# Substitutions in a nanobody modelled against a bacterial DUF47 family protein

Target, a bacterial DUF47 family protein: MSDKPRPGKDKDLRFIKSAIEDADEVYRLFASELINEQSPGVIELISEGMLLIIEQYDELNQMLDDVALTPTRVLDHNRCLRDLLKLMIKERLSPLGRVAAASIIQVLGNQLRSLMVTKEIRGTEELCVT

Starting nanobody, numbered sequentially along the chain: EVQLVESGGGLVQPGGSLRLSCAASGSISSFNVMAWYRQAPGKGRELVAGILNGKYTLYADSVKGRFTISRDNAKNTLYLQMNSLRPEDTAVYYCAFRNLDGSLRDSKKYWGQGTLVTVSS

Here is the predicted structure of the unmutated complex.
């Protein structure tokens, strides 16, 4: 038990907790969009996004328990989710779906910036493999 | 409480095939997510393939076109058909089932014990 919180460690935990809340919000937005979607191609994209965010949520929770874990995989999933959402907009999402996708892109962008500031490890070579 | 037991792993040569099974102690029709993960020596556990709501599948790019996830509700079993196996596919494979209640925060996740797949000459 430490008498003082360590600088950086408290900031890391706060960002990780915020990212966990964001991931849950993103999941709920995808789930809501899936309810009314009838296009097989769009349903597949939404479902892919939901499975990816579920995985990111689990990885973020692991990072909360062990701050020494690198965020690289979380960052890779974040980029993949954003790329998928941009594709979904092109696949003729409903008007509500486009708003939801835009909101999700913004949330994930904020999460990415927060994680990169906390873990200034690499600024290049992240590739989304689809 | 649901118990998951994987089987079907083993030693296989590159280019070969294996079918993994994940038998559940109860009905699988109630789970929102059913998935296969793998963990290679010295690496983290990664998603290989998943089914959302019994219909919608996702594959890691590294296995797309080679692996097929499927299920049999009557047998309460999830499968992973692995074709064109490569040495890089060597790992302990785990199945995981997840029951969602509108939110990830309240979900319960169940893991199997794992089955080893070794792809080697």
């Amino acid at each position: 038990m430490s008498d003082k919180p360590r600088p950086g460690k408290d900031k890391d935990l706060r960002f990780i907790k915020s990212a966990i809340e964001d991931a849950d919000e993103v999941y709920r937005l995808f789930a809501s969009e899936l309810i009314n979607e009838q296009s097989p191609g769009v349903i597949e994209l939404i479902s892919e996004g939901m499975l990816l965010i579920i995985e990111q949520y689990d990885e973020l929770n692991q990072m909360l328990d062990d701050v020494a874990l690198t965020p690289t995989r979380v960052l890779d999933h974040n980029r993949c989710l954003r790329d998928l959402l941009k594709l979904m907009i092109k696949e003729r999402l409903s008007p509500l779906g486009r708003v939801a996708a835009a909101s999700i892109i913004q949330v994930l962008g904020n999460q990415l910036r927060s994680l990169m500031v906390t873990k200034e490890i690499r600024g290049t070579e992240e590739l989304c493999v689809t | 409480e649901v118990q998951l037991v994987e089987s079907g792993g083993g030693l296989v040569q590159p280019g070969g095939s294996l079918r993994l099974s994940c038998a559940a102690s109860g009905s699988i029709s109630s789970f929102n997510v059913m998935a296969w993960y793998r963990q290679a020596p010295g690496k983290g556990r990664e998603l290989v393939a998943g089914i959302l709501n019994g219909k919608y599948t996702l594959y890691a790019d590294s296995v797309k076109g080679r692996f097929t996830i499927s299920r049999d509700n009557a047998k309460n079993t999830l499968y992973l058909q692995m074709n064109s196996l490569r040495p890089e596919d060597t790992a302990v494979y785990y199945c995981a089932f997840r029951n969602l209640d509108g939110s990830l925060r309240d979900s319960k996740k169940y893991w199997g014990q794992g089955t080893l797949v070794t792809v080697s000459s």

Every structure here, and every gain, loss or neutral effect, is a computational estimate rather than a measurement.

## The CDR3 loop

With S103L, predicted binding is on par with that of the baseline, which is the starting nanobody. In CDR3, the binder's Ser103 hydrogen-bonds to target Asp24, whereas leucine rests against Asp24 and Arg28. The added packing may roughly repay the lost hydrogen bond, and serine stays.

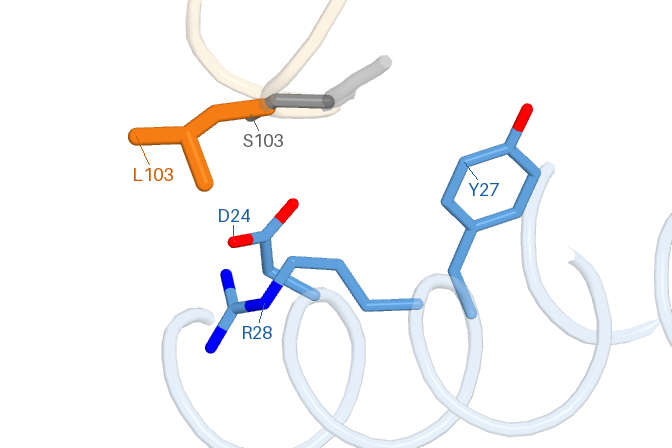
S103L beside target Asp24, Tyr27 and Arg28, with the old side chain gray, the new one orange and target residues blue. The close-ups each come from a single predicted structure, whose polar contacts are dashed; a bond that most other predictions lack is treated as absent in the text.

If the binder acquires R98E, the complex is predicted to be much less stable. Arg98, at the base of CDR3, lies against target Ile54 and forms a salt bridge with Asp58. The mutant has no reliable pose, but a negative charge facing that aspartate would plausibly be repelled.

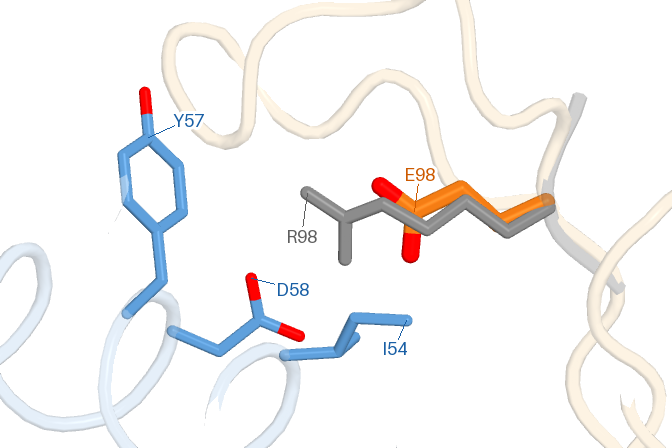
R98E, laid onto the earlier design's pose, near target Ile54, Tyr57 and Asp58.

Given L104F, the model expects sharply diminished binding. The binder's Leu104 nestles among target Tyr27, Ile54 and Tyr57 while its backbone hydrogen-bonds to Asp24. Phenylalanine is also hydrophobic, yet the model cannot place this mutant with confidence. A flat, rigid ring may be the wrong shape for the site.

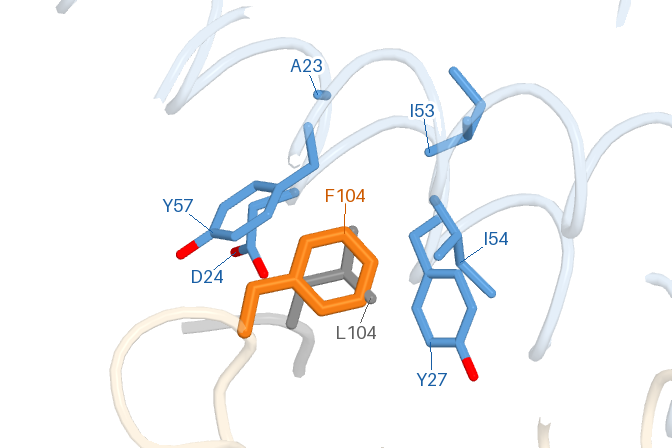
L104F with target Asp24, Tyr27, Ile54 and Tyr57.

The R98K mutant loses predicted strength against the baseline. Lysine keeps the positive charge that arginine offers target Asp58, but no dependable pose emerges. Charge alone is evidently not enough, and the way the side chain fills the space beside target Ile54 may also matter.

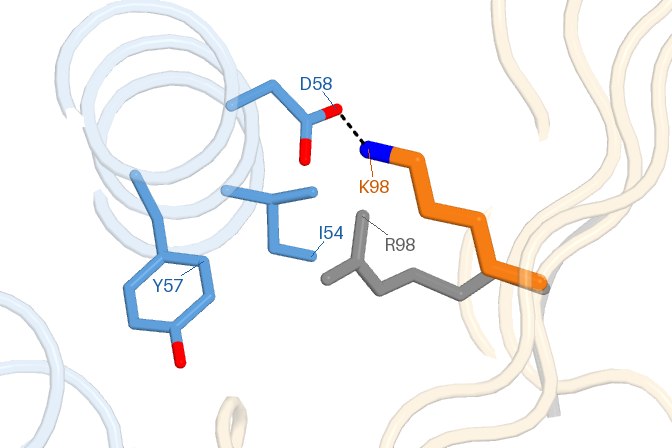
R98K near target Ile54, Tyr57 and Asp58.

## CDR2 and the neighboring CDR3

K55E is predicted to make the nanobody a tighter binder, and this mutant becomes the baseline. Neither lysine nor glutamate at this CDR2 position keeps a steady hold on the target, so the contacts do not explain the gain. An indirect effect on the loop is possible.

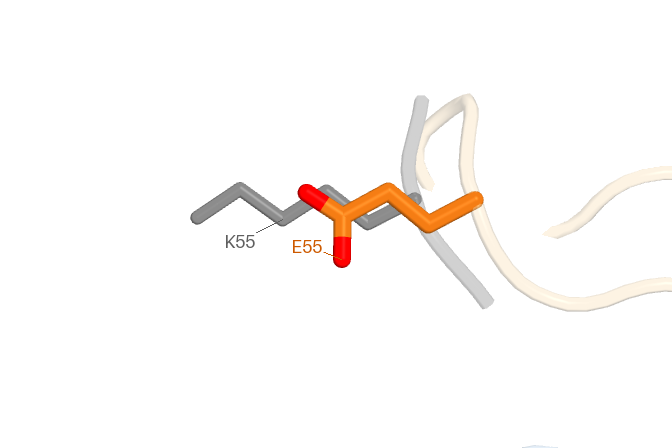
K55E, with no target residue close enough to be drawn.

After L52N, modelled binding is worse than that of the new baseline. The binder's Leu52, in CDR2, covers Ser47, Met50 and Leu51 on a target helix. Asparagine is similar in size but polar, and it leaves the pose uncertain. That largely greasy patch probably offers an amide little in return for shedding water.

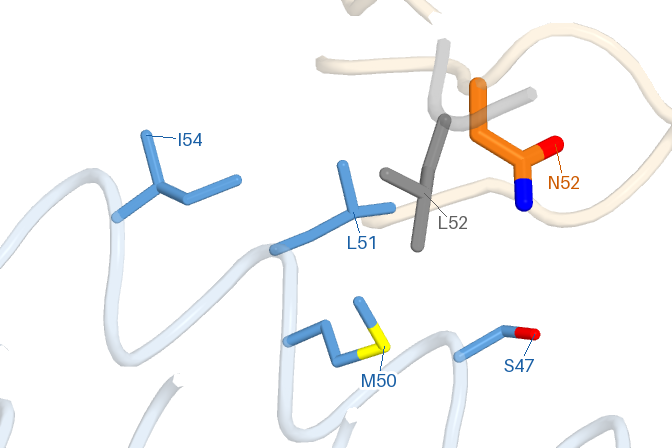
L52N beside target Ser47, Met50 and Leu51.

With L104R in the binder, the complex should be far less stable, according to the model. Leucine sits against target Asp24, Tyr27, Ile54 and Tyr57, and arginine yields no trustworthy pose. Despite the nearby aspartate, a long, charged side chain seems poorly suited to these mostly nonpolar surroundings.

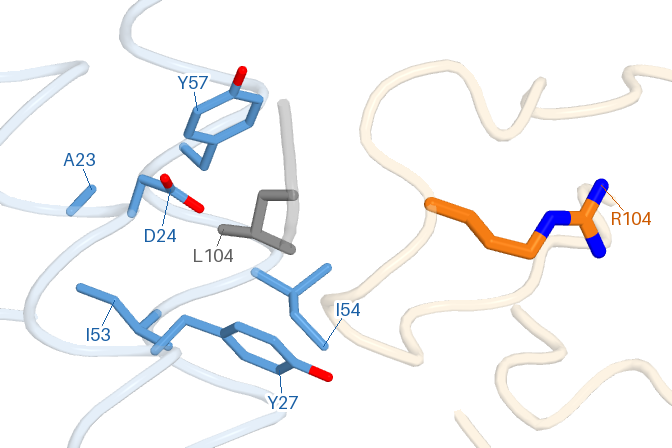
L104R, laid onto the earlier design's pose, among target Asp24, Tyr27, Ile54 and Tyr57.

For N53L, the expectation is diminished binding. Asn53 in CDR2 only grazes target Leu34, and leucine makes fuller contact with it. Elsewhere, however, the binder's Tyr37 loses its hydrogen bond to target Glu55, and the binder's Leu58 comes away from target Glu48 and Leu52. The local gain may come at the price of shifting the whole nanobody.

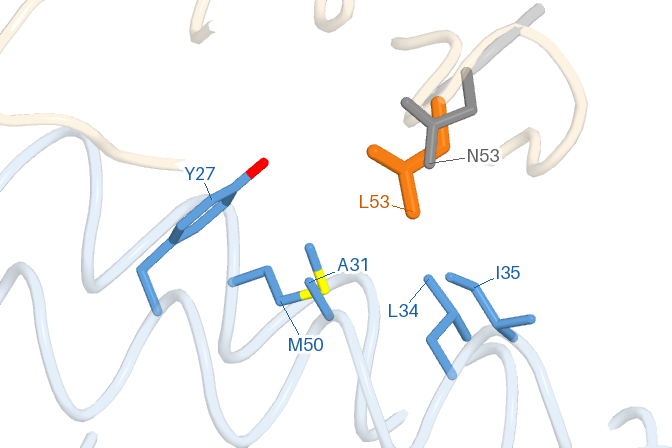
N53L, with the old binder laid onto the new pose, near target Tyr27, Leu34 and Met50.

The L52G mutant makes a weaker predicted interaction than the baseline. Glycine removes the side chain that covers target Ser47, Met50 and Leu51, and the model no longer settles on a pose. Lost hydrophobic packing is the likely cause, perhaps together with a floppier CDR2.

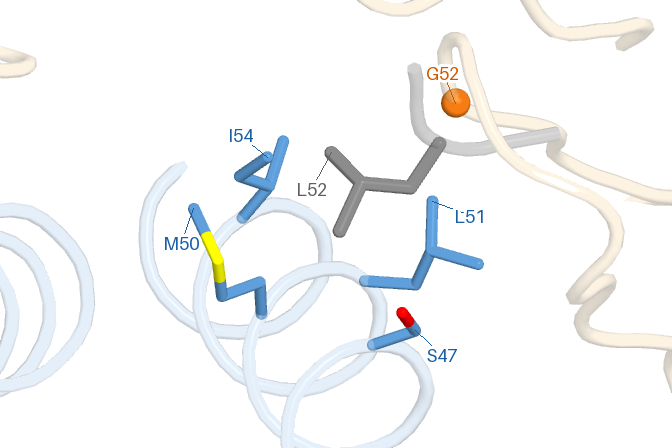
L52G beside target Ser47, Met50 and Leu51.

L58R gives a tighter binder in the model, and it joins K55E in the baseline. The binder's Leu58, in CDR2, touches target Glu48, Leu51 and Leu52. Arginine keeps the packing on the leucines and forms salt bridges with target Glu48 and Glu55. This seems a natural match, with a hydrocarbon stem for the nonpolar patch and a charged tip for the acids flanking it.

The binder's Tyr37 gives up its hydrogen bond to target Glu55. Meanwhile, its Phe31 settles onto target Leu34 and Met50, and its Leu100 backbone gains a hydrogen bond to target Tyr27.

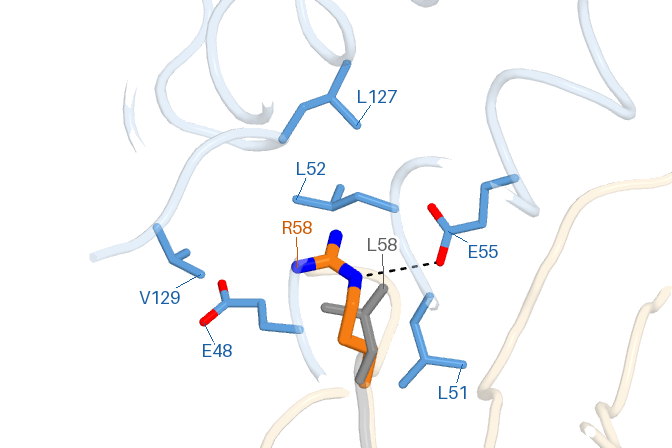
L58R with target Glu48, Leu51, Leu52 and Glu55.

## Packing across the three CDRs

Computed binding after L104T is far worse than that of the baseline. Threonine is shorter and more polar than leucine, and it branches right next to the backbone. No convincing pose is found, presumably because it cannot fill the space among target Tyr27, Ile54 and Tyr57.

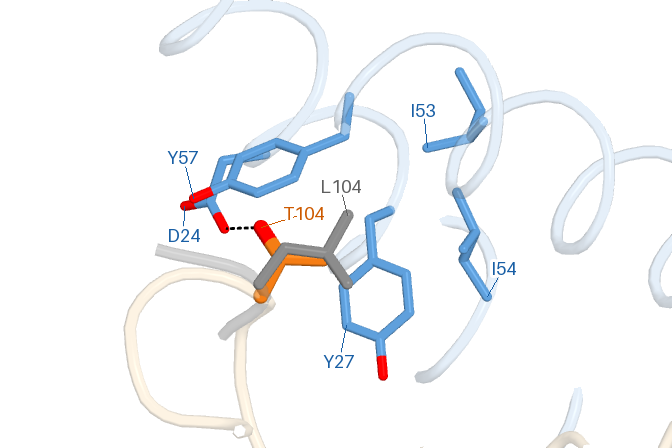
L104T among target Asp24, Tyr27, Ile54 and Tyr57.

Once the binder carries L52E, the modelled complex is less stable. Glutamate still touches target Leu51 but lets go of Ser47 and Met50, and the binder's Phe31 leaves target Leu34. A new hydrogen bond from the binder's Arg105 backbone to target Asp24 apparently cannot make up for putting a charge on the nonpolar patch.

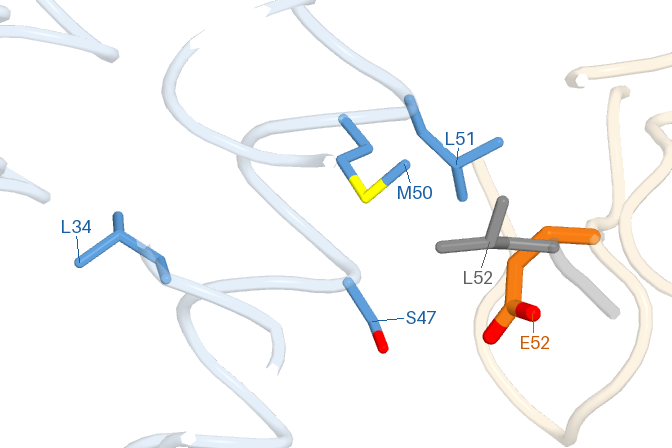
L52E near target Leu34, Ser47, Met50 and Leu51.

Given F31M, the model expects essentially unaltered binding. In CDR1, Phe31 leans on target Ala31, Leu34 and Met50, while methionine only brushes Leu34 and Met50. Since thinning this contact costs so little, it is probably peripheral. The baseline keeps phenylalanine.

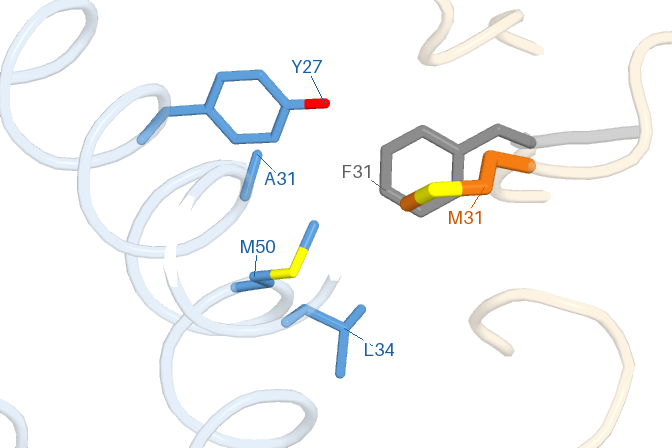
F31M beside target Ala31, Leu34 and Met50.

The interaction of the L104Y mutant is predicted to lose strength against the baseline. Tyrosine retains the packing on target Tyr27, Ile54 and Tyr57 and hydrogen-bonds to the Ile54 backbone, and the binder's Arg105 gains a salt bridge with target Glu21. But the backbone hydrogen bond from position 104 to target Asp24 disappears. The ring may fit only by displacing the loop, with its hydroxyl perhaps explaining why it suffers less than phenylalanine did.

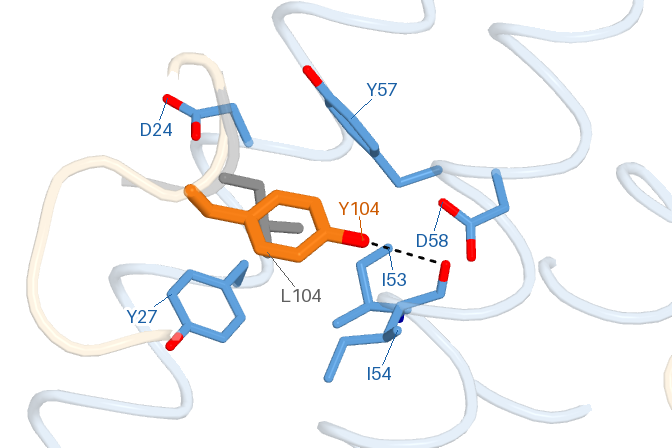
L104Y with target Asp24, Tyr27, Ile54 and Tyr57.

## The CDR3 base, framework and adjoining loops

R98I is predicted to make a much tighter binder, and it is carried into the baseline. Arginine's salt bridge with target Asp58 is gone, and isoleucine only just reaches target Ile54. The framework's Arg45 now pairs with Asp58 instead, while also packing against target Gln62 and making a backbone hydrogen bond with it. The binder's Phe31 loses target Leu34, and its Leu100 backbone loses the bond to Tyr27.

The gain therefore looks indirect. A medium-sized nonpolar residue may support CDR3 while freeing Asp58 for a better placed arginine. Lysine, glutamate and their charges presumably cannot play that role.

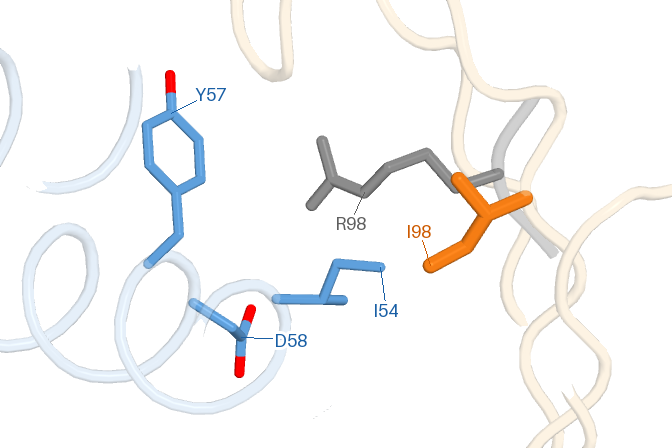
R98I near target Ile54, Tyr57 and Asp58.

After I98A, predicted binding is much worse than that of this baseline. Alanine has no lasting target contact. The binder's Arg45 loses its salt bridge with target Asp58 and its packing on Gln62, and the Asp101 backbone loses a hydrogen bond to target Tyr27. The binder's Val33 now meets target Ile54, and its Tyr37 packs against and hydrogen-bonds to Asp58. Removing the charge at position 98 is thus insufficient, and isoleucine's bulk seems to help hold the arrangement.

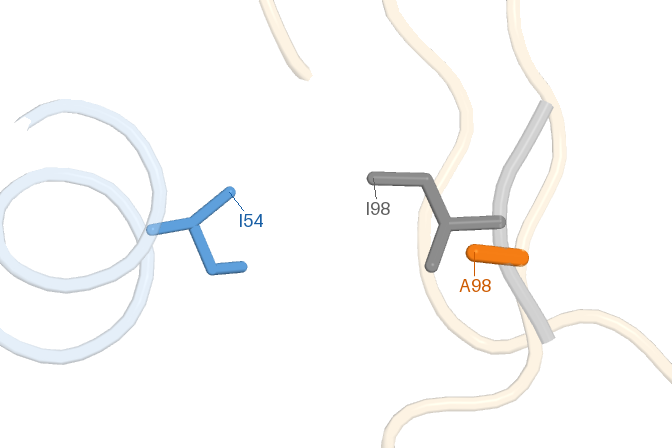
I98A beside target Ile54.

Should the binder acquire L52I, the model expects a far less stable complex. Isoleucine keeps target Ser47 and Leu51 but misses Met50, and the binder's Leu100 slips off target Ile54. Again, the binder's Arg45 gives up its Asp58 salt bridge and Gln62 packing, while its Tyr37 bonds to Asp58. Moving a single methyl branch appears enough to unsettle distant contacts, suggesting that shape matters here as well as hydrophobicity.

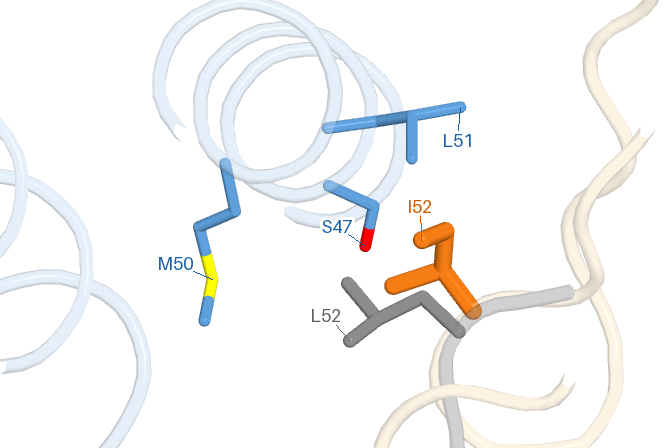
L52I beside target Ser47, Met50 and Leu51.

With R105Y, expected binding is greatly diminished. In CDR3, the backbone of Arg105 hydrogen-bonds to target Tyr57, whereas tyrosine lacks that bond and lies against target Ile20 and Asp24. The binder's Tyr37 once more takes up target Asp58 as its Arg45 loses that salt bridge and the Gln62 packing. The ring may draw the loop into a less favorable position, so arginine stays.

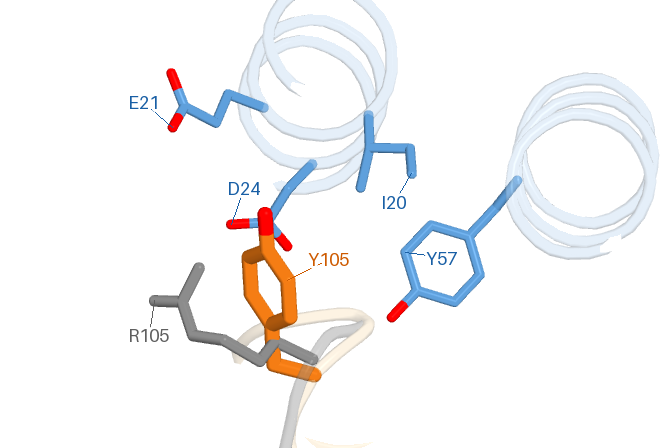
R105Y near target Ile20, Glu21, Asp24 and Tyr57.

## The whole interface

The best design carries K55E, L58R and R98I. Its predicted binding is far better than that of the starting nanobody, and its interface is modelled with confidence.

Final sequence: EVQLVESGGGLVQPGGSLRLSCAASGSISSFNVMAWYRQAPGKGRELVAGILNGEYTRYADSVKGRFTISRDNAKNTLYLQMNSLRPEDTAVYYCAFINLDGSLRDSKKYWGQGTLVTVSS

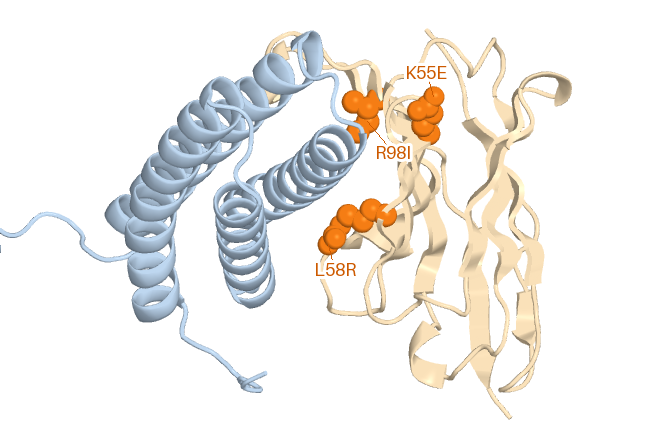
The final complex, with the target pale blue, the binder pale orange and the side chains that differ from the start as orange spheres.

The predictions favor leucine at two binder positions. Leu104 fits among target Tyr27, Ile54 and Tyr57, with its backbone bonded to Asp24, and Leu52 covers target Ser47, Met50 and Leu51. Every replacement tried at either position does worse, including aromatic rings at 104 and isoleucine at 52. The binder's Leu100 and Tyr56 add packing alongside, though neither is varied here.

Around that core, the models favor positive side chains that reach the target's acids. The binder's Arg58 pairs with target Glu48 and Glu55, and its Arg45 and Lys109 with target Asp58. The charges are reversed where the binder's Glu46 meets target Arg73. Binder position 98 does best with isoleucine, which seems to shape the interface more than touch it, and position 55 prefers glutamate to lysine for reasons the contacts leave open. Positions 31 and 103 tolerate the substitutions tried.

The predictions argue against polar or undersized residues at the leucine positions, a charge or an alanine at 98, and new local packing that disturbs other contacts, as with N53L and R105Y. Once Ile98 is in place, each mutant that loses the salt bridge from Arg45 to target Asp58 is predicted to bind much more weakly, so check that pair even when the substitution lies in another loop.